# Shaping a minibinder for a DUF4429 protein

A phenylalanine lies on a strand at the site studied here, among tyrosines, aliphatic side chains and lysine-rich loops. The target is a DUF4429 domain-containing protein from Erysipelotrichaceae, and the starting design is a helical minibinder of 92 residues.

Target sequence: MFGKKKDKKYIVAGYLVNGIPEKENADLFITLQSDHIEIASNLDFKNKYCISINKITEIKNYSETEIEKIISQSAPGMIFGAATFGILGAMVGGRVKTKEKKTINNFLLIKYDDKEFVMKTTYLPSVNNFINEFFKIKPELNQPKTIEL

Starting design: MTKEEILEKLMDVFEEAVEEQVDDKKIRKKLADIAEEELEDFLDEFDEDEEITLEESLSLAKSLKPEIKGYFPSDRAIFKVLSQLVVVMQEL

Predicted structure:
Amino acid sequence: MFGKKKDKKYIVAGYLVNGIPEKENADLFITLQSDHIEIASNLDFKNKYCISINKITEIKNYSETEIEKIISQSAPGMIFGAATFGILGAMVGGRVKTKEKKTINNFLLIKYDDKEFVMKTTYLPSVNNFINEFFKIKPELNQPKTIEL
Amino acid sequence: MTKEEILEKLMDVFEEAVEEQVDDKKIRKKLADIAEEELEDFLDEFDEDEEITLEESLSLAKSLKPEIKGYFPSDRAIFKVLSQLVVVMQEL
Repeated sequence: MFGKKKDKKYIVAGYLVNGIPEKENADLFITLQSDHIEIASNLDFKNKYCISINKITEIKNYSETEIEKIISQSAPGMIFGAATFGILGAMVGGRVKTKEKKTINNFLLIKYDDKEFVMKTTYLPSVNNFINEFFKIKPELNQPKTIEL
Repeated sequence: MTKEEILEKLMDVFEEAVEEQVDDKKIRKKLADIAEEELEDFLDEFDEDEEITLEESLSLAKSLKPEIKGYFPSDRAIFKVLSQLVVVMQEL
């Protein structure tokens, strides 16, 4: 049966930064479904949260290095919206200056309606797989913007 | 993949994740022995063509946690290790 899996699961593990009413740094998983992203924890909270895919306007991974660049350019609120303080807190006030020896810190941002969900992720390959599969479901979001000067 | 190949892959993931959290070589070996036995028992419940669900993966992590908890500095360190096992099991 290991070789007969038909429905591959796309899941990301990590820690809550902002976007649901649960404790800061709660352990959580997000799972990609056909019409929504489910947010759940087996360890820290029992509620389940759903983000309907039709409400999602952006999904993107930000490395800590990219976030530091955005902060230095003085426009983090334009990119991260209401999650800006939570991300800055995780980067400046709560960030250990030691780089994790074998781990690159990454943050997954999901924008839906006028809201943001942000998590710090623990395994970058799963994040890339999740986002690639999401863009198969909603390919219109996988298009670079044309900015007229 | 065979059960042996799956076990080897999961043990590689576990050992790499533990190495990031635990410096003591003797403790890492004990953790590896605990995890290998638990993973072998877990995989014996499945046929090779049987799907391992997210719920089953989380149940394994929940049963493994109390056996390894005392060797880690925090619950956060344990989650970092166990969440990688869960994610890799789902992507097999």

All structures and outcomes here are computed rather than measured, so read every effect on binding as a prediction. Each candidate is made from, and compared with, the best design so far. Changes are always to the binder and carry forward only where stated.

## 1. E48F and F79Y

Problem: What happens with E48F in a loop and F79Y in helix 4?

Solution: The candidate ranks worse than the starting design. One change trades a negative charge for an aromatic ring, and the other adds a hydroxyl to a ring. Neither design can be placed reliably on the target, so contacts offer no explanation.

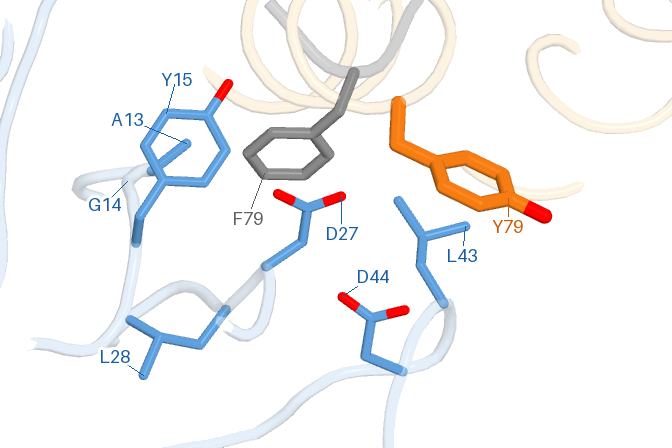
F79Y is shown with the old side chain in gray, the new one in orange, and target residues including Y15, D27 and L43 in blue. The close-ups each come from a single predicted structure, whose polar contacts are dashed; the text follows the consensus of the predictions, so the two can differ.

## 2. I6L

Problem: Does I6L in helix 1 make a difference?

Solution: The change is predicted to be neutral, and the starting design stays. Leucine keeps the size and nonpolar character of isoleucine while moving its branch point. How the binder meets the target remains uncertain.

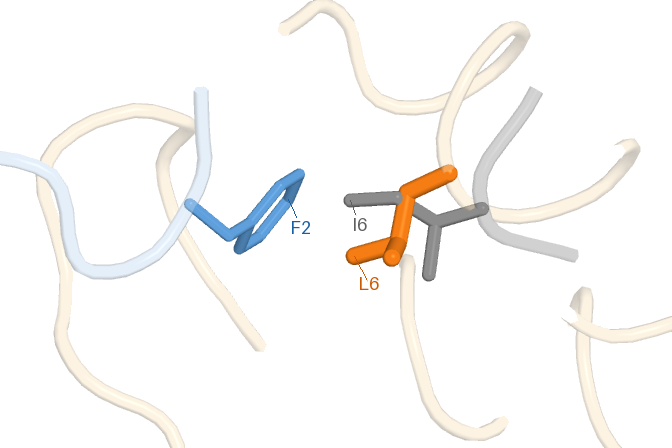
I6L is shown with target F2.

## 3. D49Y and Q90D

Problem: How does D49Y in a loop fare together with Q90D in helix 4?

Solution: The pair ranks lower. The loop exchanges an acid for a ring, while the helix gains an acid. Without a dependable model of either complex, the loss cannot be traced to a contact or to one change.

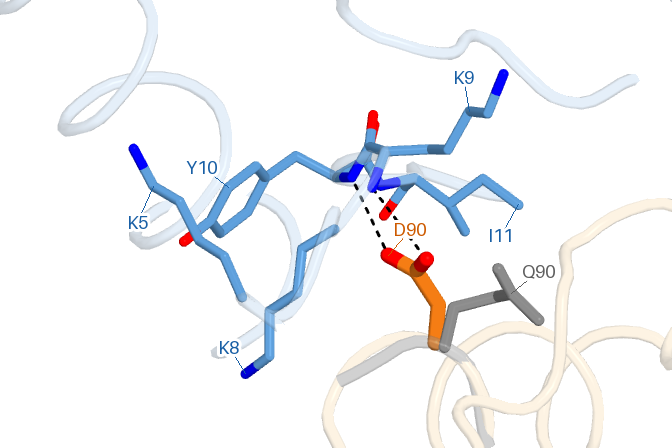
Q90D appears with target residues including K8, K9 and I11.

## 4. F79Y

Problem: What does F79Y in helix 4 do alone?

Solution: It is predicted to impair binding. The added hydroxyl is therefore unfavorable even without E48F, although the binder's placement is too uncertain to show why.

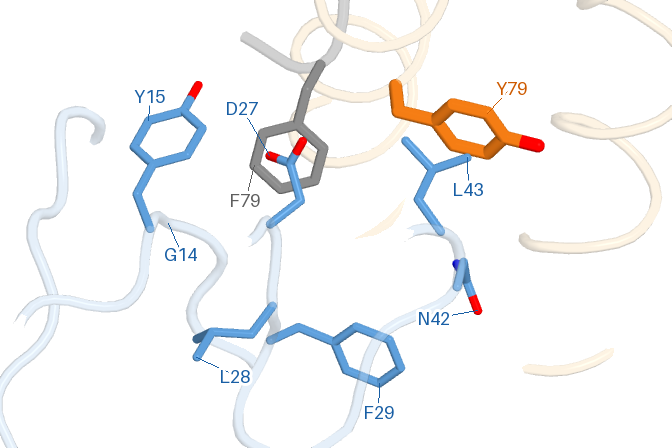
F79Y is drawn with target residues including Y15, F29 and N42.

## 5. E20W

Problem: What follows from E20W, which puts a large ring in place of an acid in helix 1?

Solution: The candidate ranks better and becomes the best design so far. The binder now takes a credible position, with its W20 against target K101, K102 and T103. Lysines have long hydrocarbon stems beneath their charged tips, and a broad indole ring may settle on these better than glutamate can.

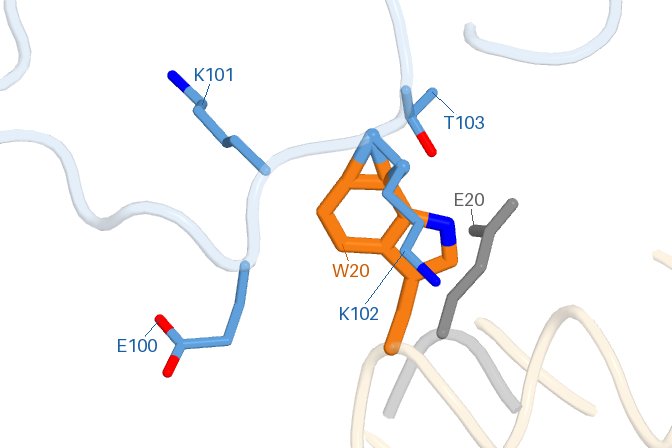
E20W is shown with target E100, K101, K102 and T103.

## 6. F79Q and E91I

Problem: How do F79Q and E91I, both in helix 4, affect the design?

Solution: The candidate ranks far worse. Beforehand, binder F79 rests against target Y15, D27, F29 and N42, while binder E91 touches target S126 and hydrogen bonds to target N129. Afterward, the complex is no longer well defined. Losing the ring is a plausible cause, but this pair does not separate the two changes.

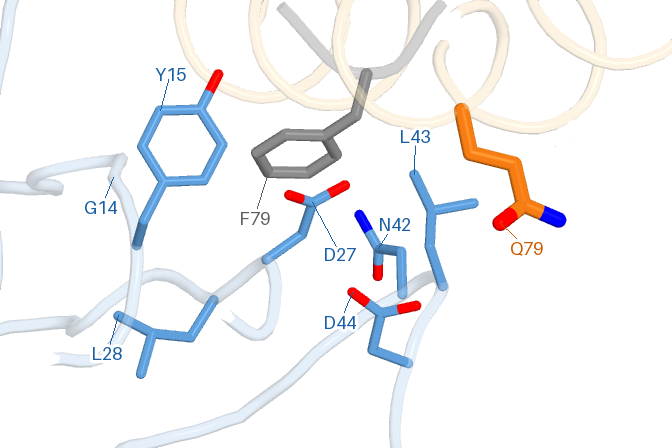
F79Q appears with target residues including Y15, D27 and N42.

## 7. K62R

Problem: What is the effect of K62R, which keeps a positive charge in helix 3?

Solution: It is predicted to improve binding and is carried forward. The lysine lies against target D44 and forms a salt bridge with it, whereas the arginine hydrogen bonds to the backbone of target L43. Its longer reach and additional hydrogen bond donors may suit this target loop.

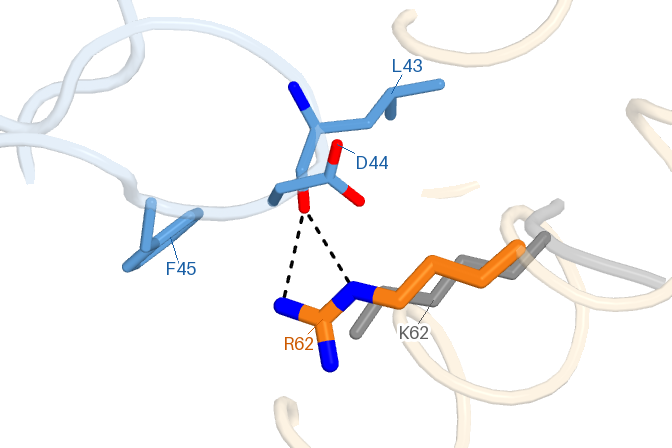
K62R is drawn with target L43, D44 and F45.

## 8. W20N and I52W

Problem: What if W20N removes tryptophan from helix 1 while I52W adds one to a loop?

Solution: This candidate is expected to be a far weaker binder. It gives up the ring that touches target K101, and its placement becomes unreliable. Binder I52 has no lasting target contact, so a ring there may be no substitute, though either change could contribute to the loss.

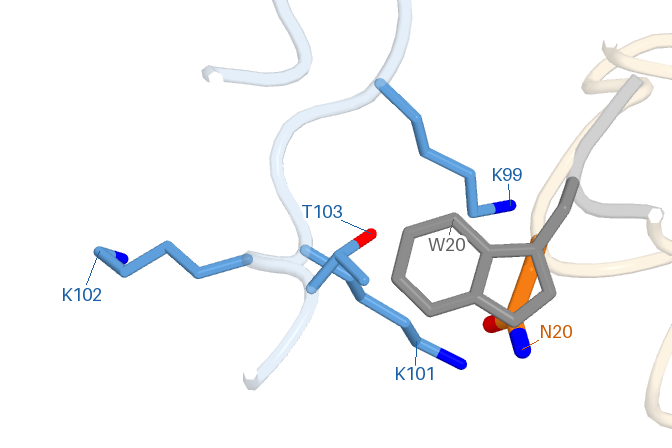
W20N is shown with target K99, K101, K102 and T103.

## 9. W20E

Problem: How does W20E, restoring the original glutamate in helix 1, compare?

Solution: It ranks far lower. Without the indole against target K101, the model no longer places the binder with confidence. An acid might seem a natural partner for a lysine-rich loop, but a broad packing surface appears to matter more.

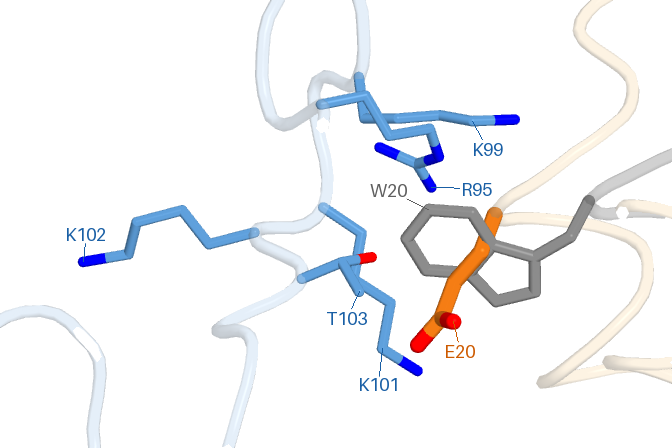
W20E appears with target residues including K101, K102 and T103.

## 10. F79Y

Problem: What does F79Y do now that the binder carries W20 and R62?

Solution: The change is predicted to be strongly deleterious. Binder F79 nestles among target Y15, D27, F29, N42 and L43, while the tyrosine version has no trustworthy fit. This partly nonpolar patch may lack room, or a well-placed hydrogen bond partner, for the hydroxyl.

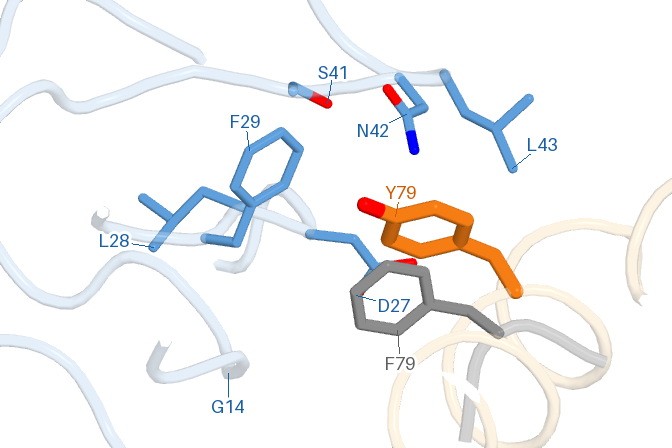
F79Y is shown with target residues including D27, F29 and L43.

## 11. W20G

Problem: What comes of W20G in helix 1?

Solution: The candidate ranks far worse. Glycine has no side chain to lay against target K101, and the binding arrangement becomes uncertain. It may also loosen the helix, but the missing ring is the feature it shares with asparagine and glutamate here.

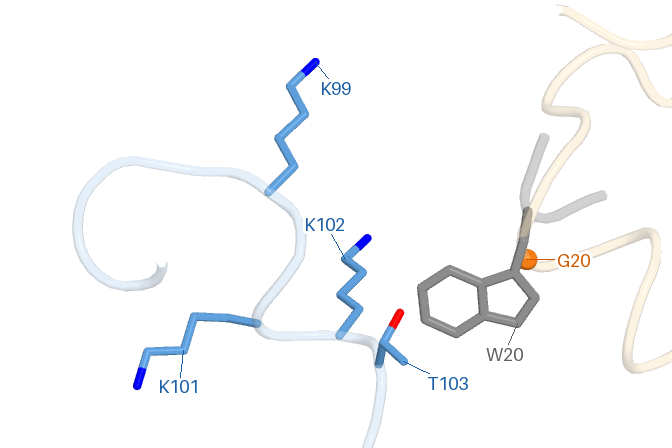
W20G is drawn with target K99, K101, K102 and T103.

## 12. I6V

Problem: How does the design respond to I6V, which shortens a helix 1 side chain by one carbon?

Solution: It ranks far lower. Binder I6 makes no consistent contact with the target, yet valine leaves the complex poorly defined. The contacts do not explain this, although altered packing within the binder is one possibility.

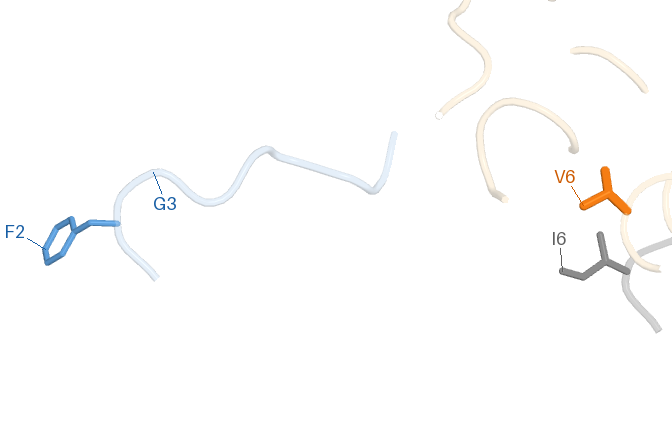
I6V appears with target F2 and G3.

## 13. Q21I and E48I

Problem: What do two isoleucines bring, through Q21I in helix 1 and E48I in a loop?

Solution: Together they are predicted to impair binding severely. Neither original polar residue steadily touches the target, and the candidate has no reliable placement. No lost contact accounts for the result, and neither change can be singled out.

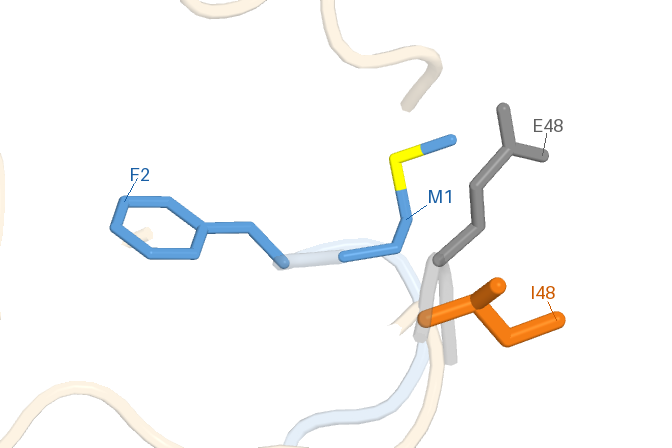
E48I is shown with target M1 and F2.

## 14. F79S

Problem: Where does F79S, with a small polar side chain in helix 4, rank?

Solution: It ranks far worse. Serine is probably too small to fill the space among target Y15, D27, F29, N42 and L43, and no convincing complex emerges. Taken with the tyrosine result, this suggests that both the size and the nonpolar character of phenylalanine matter.

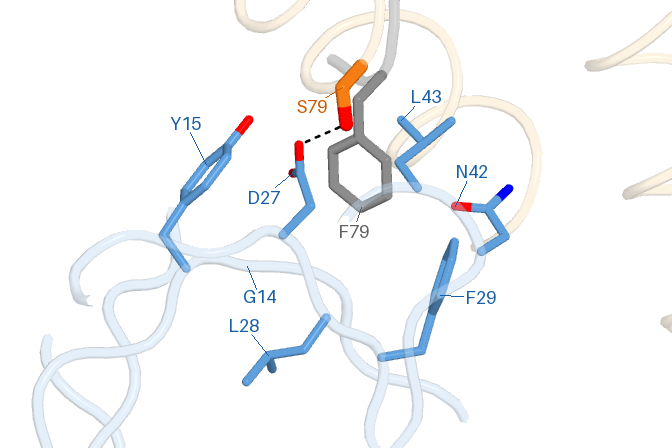
F79S is drawn with target residues including Y15, F29 and L43.

## 15. E51R

Problem: What happens when E51R reverses a charge in a binder loop?

Solution: The candidate is expected to be a much weaker binder. Its placement becomes doubtful, although binder E51 has no persistent target contact at this stage. Repulsion from the lysine-rich stretch around target K8 is conceivable, but the contacts do not establish it.

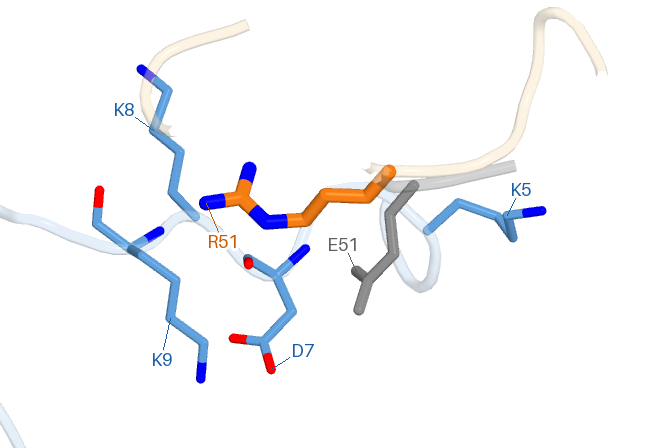
E51R appears with target K5, D7, K8 and K9.

## 16. Q84R

Problem: What happens when Q84R adds a positive charge to helix 4?

Solution: The candidate ranks higher and becomes the best design so far. Glutamine only grazes target Y123, whereas arginine lies against it, perhaps because its long stem and flat charged group suit an aromatic ring. Farther along the helix, binder E91 gains a hydrogen bond to the backbone of target S126.

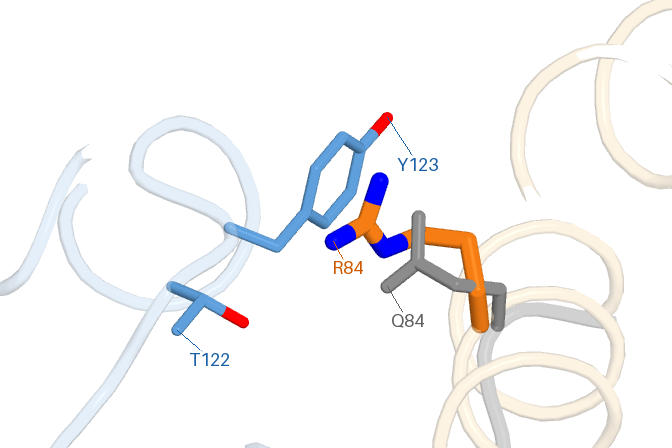
Q84R is shown with target T122 and Y123.

## 17. R28Q and E91L

Problem: How does R28Q in helix 2 fare with E91L in helix 4?

Solution: The pair is predicted to be beneficial, and both changes are kept. Binder E91 touches target S126 and hydrogen bonds to its backbone. Leucine gives up that bond but spreads across target Y123, P125, S126 and N129, and binder R62 gains packing against target L43.

A nonpolar side chain plausibly suits the tyrosine and proline rings. Still, leucine cannot take sole credit: binder position 28 has no steady target contact before or after, but could act indirectly. The similar E91I came with F79Q, so it says little about this position.

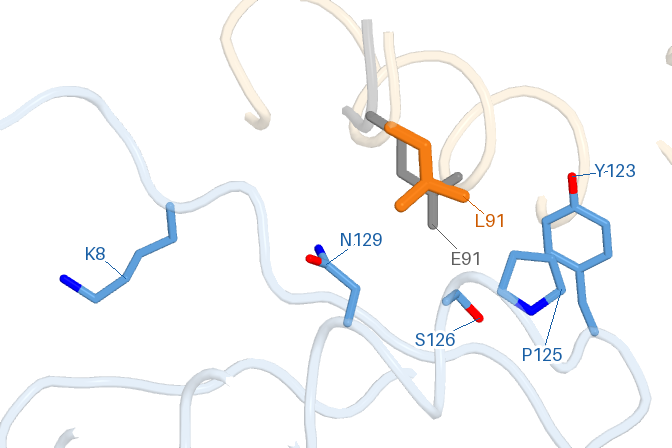
E91L is drawn with target residues including Y123, P125, S126 and N129.

## 18. E67K and R76Q

Problem: How does E67K in helix 3 fare with R76Q in helix 4?

Solution: The candidate ranks far lower. Binder R76 rests against target Y15 and D27, forms a salt bridge with that aspartate and hydrogen bonds to the backbone of target N25. Binder E67 has no stable target partner. With both changed, the binder's position is unresolved. The shorter, neutral glutamine probably cannot replace arginine, though the charge reversal at position 67 may contribute.

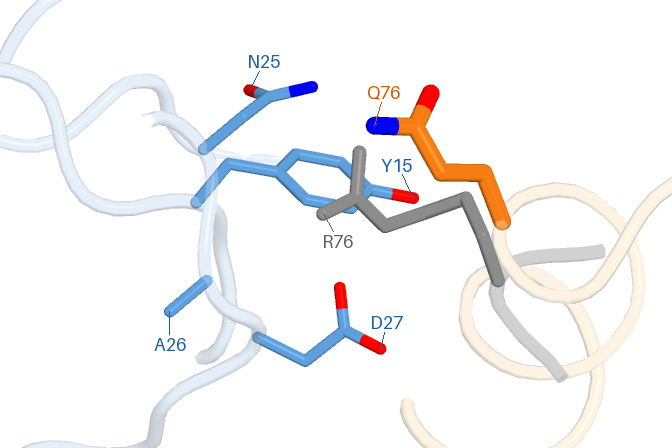
R76Q appears with target Y15, N25, A26 and D27.

## The resulting design

The best design overall is candidate 17, carrying E20W, R28Q, K62R, Q84R and E91L. It ranks far better than the start, and its interface is predicted with confidence.

Final sequence: MTKEEILEKLMDVFEEAVEWQVDDKKIQKKLADIAEEELEDFLDEFDEDEEITLEESLSLARSLKPEIKGYFPSDRAIFKVLSRLVVVMQLL

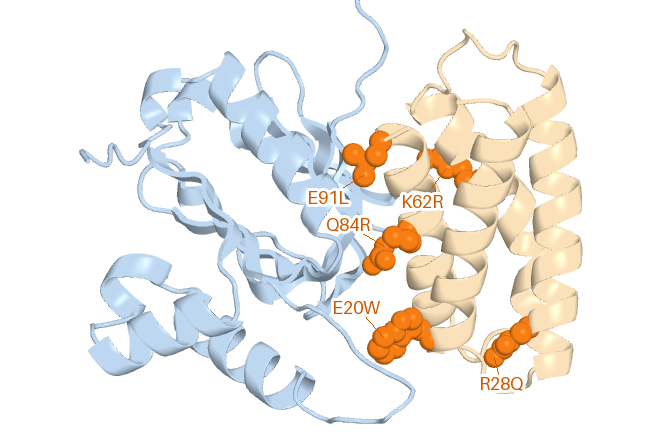
The whole final complex shows the target in pale blue, the binder in pale orange, and side chains that differ from the start as orange spheres.

## What this target wants from a binder

The predictions favor an interface built largely on binder helix 4. Position 79 prefers phenylalanine, set among target Y15, D27, F29 and N42. Arginine at 84 lies against target Y123 and, in the final model, hydrogen bonds to target T122. Arginine at 76 beside target D27 and leucine at 91 beside target Y123 and P125 also appear favorable, though that evidence comes from paired changes.

Elsewhere on the binder, the predictions favor tryptophan at 20 against target K101, K102 and T103. They also favor arginine at 62, which in the final model both bonds to the backbone of target L43 and forms a salt bridge with target D44.

The predictions argue against small or acidic residues at binder position 20, and against shrinking binder F79 or adding a hydroxyl to it. Positions without a steady target contact also call for care, since I6V and E51R each carry a large predicted cost.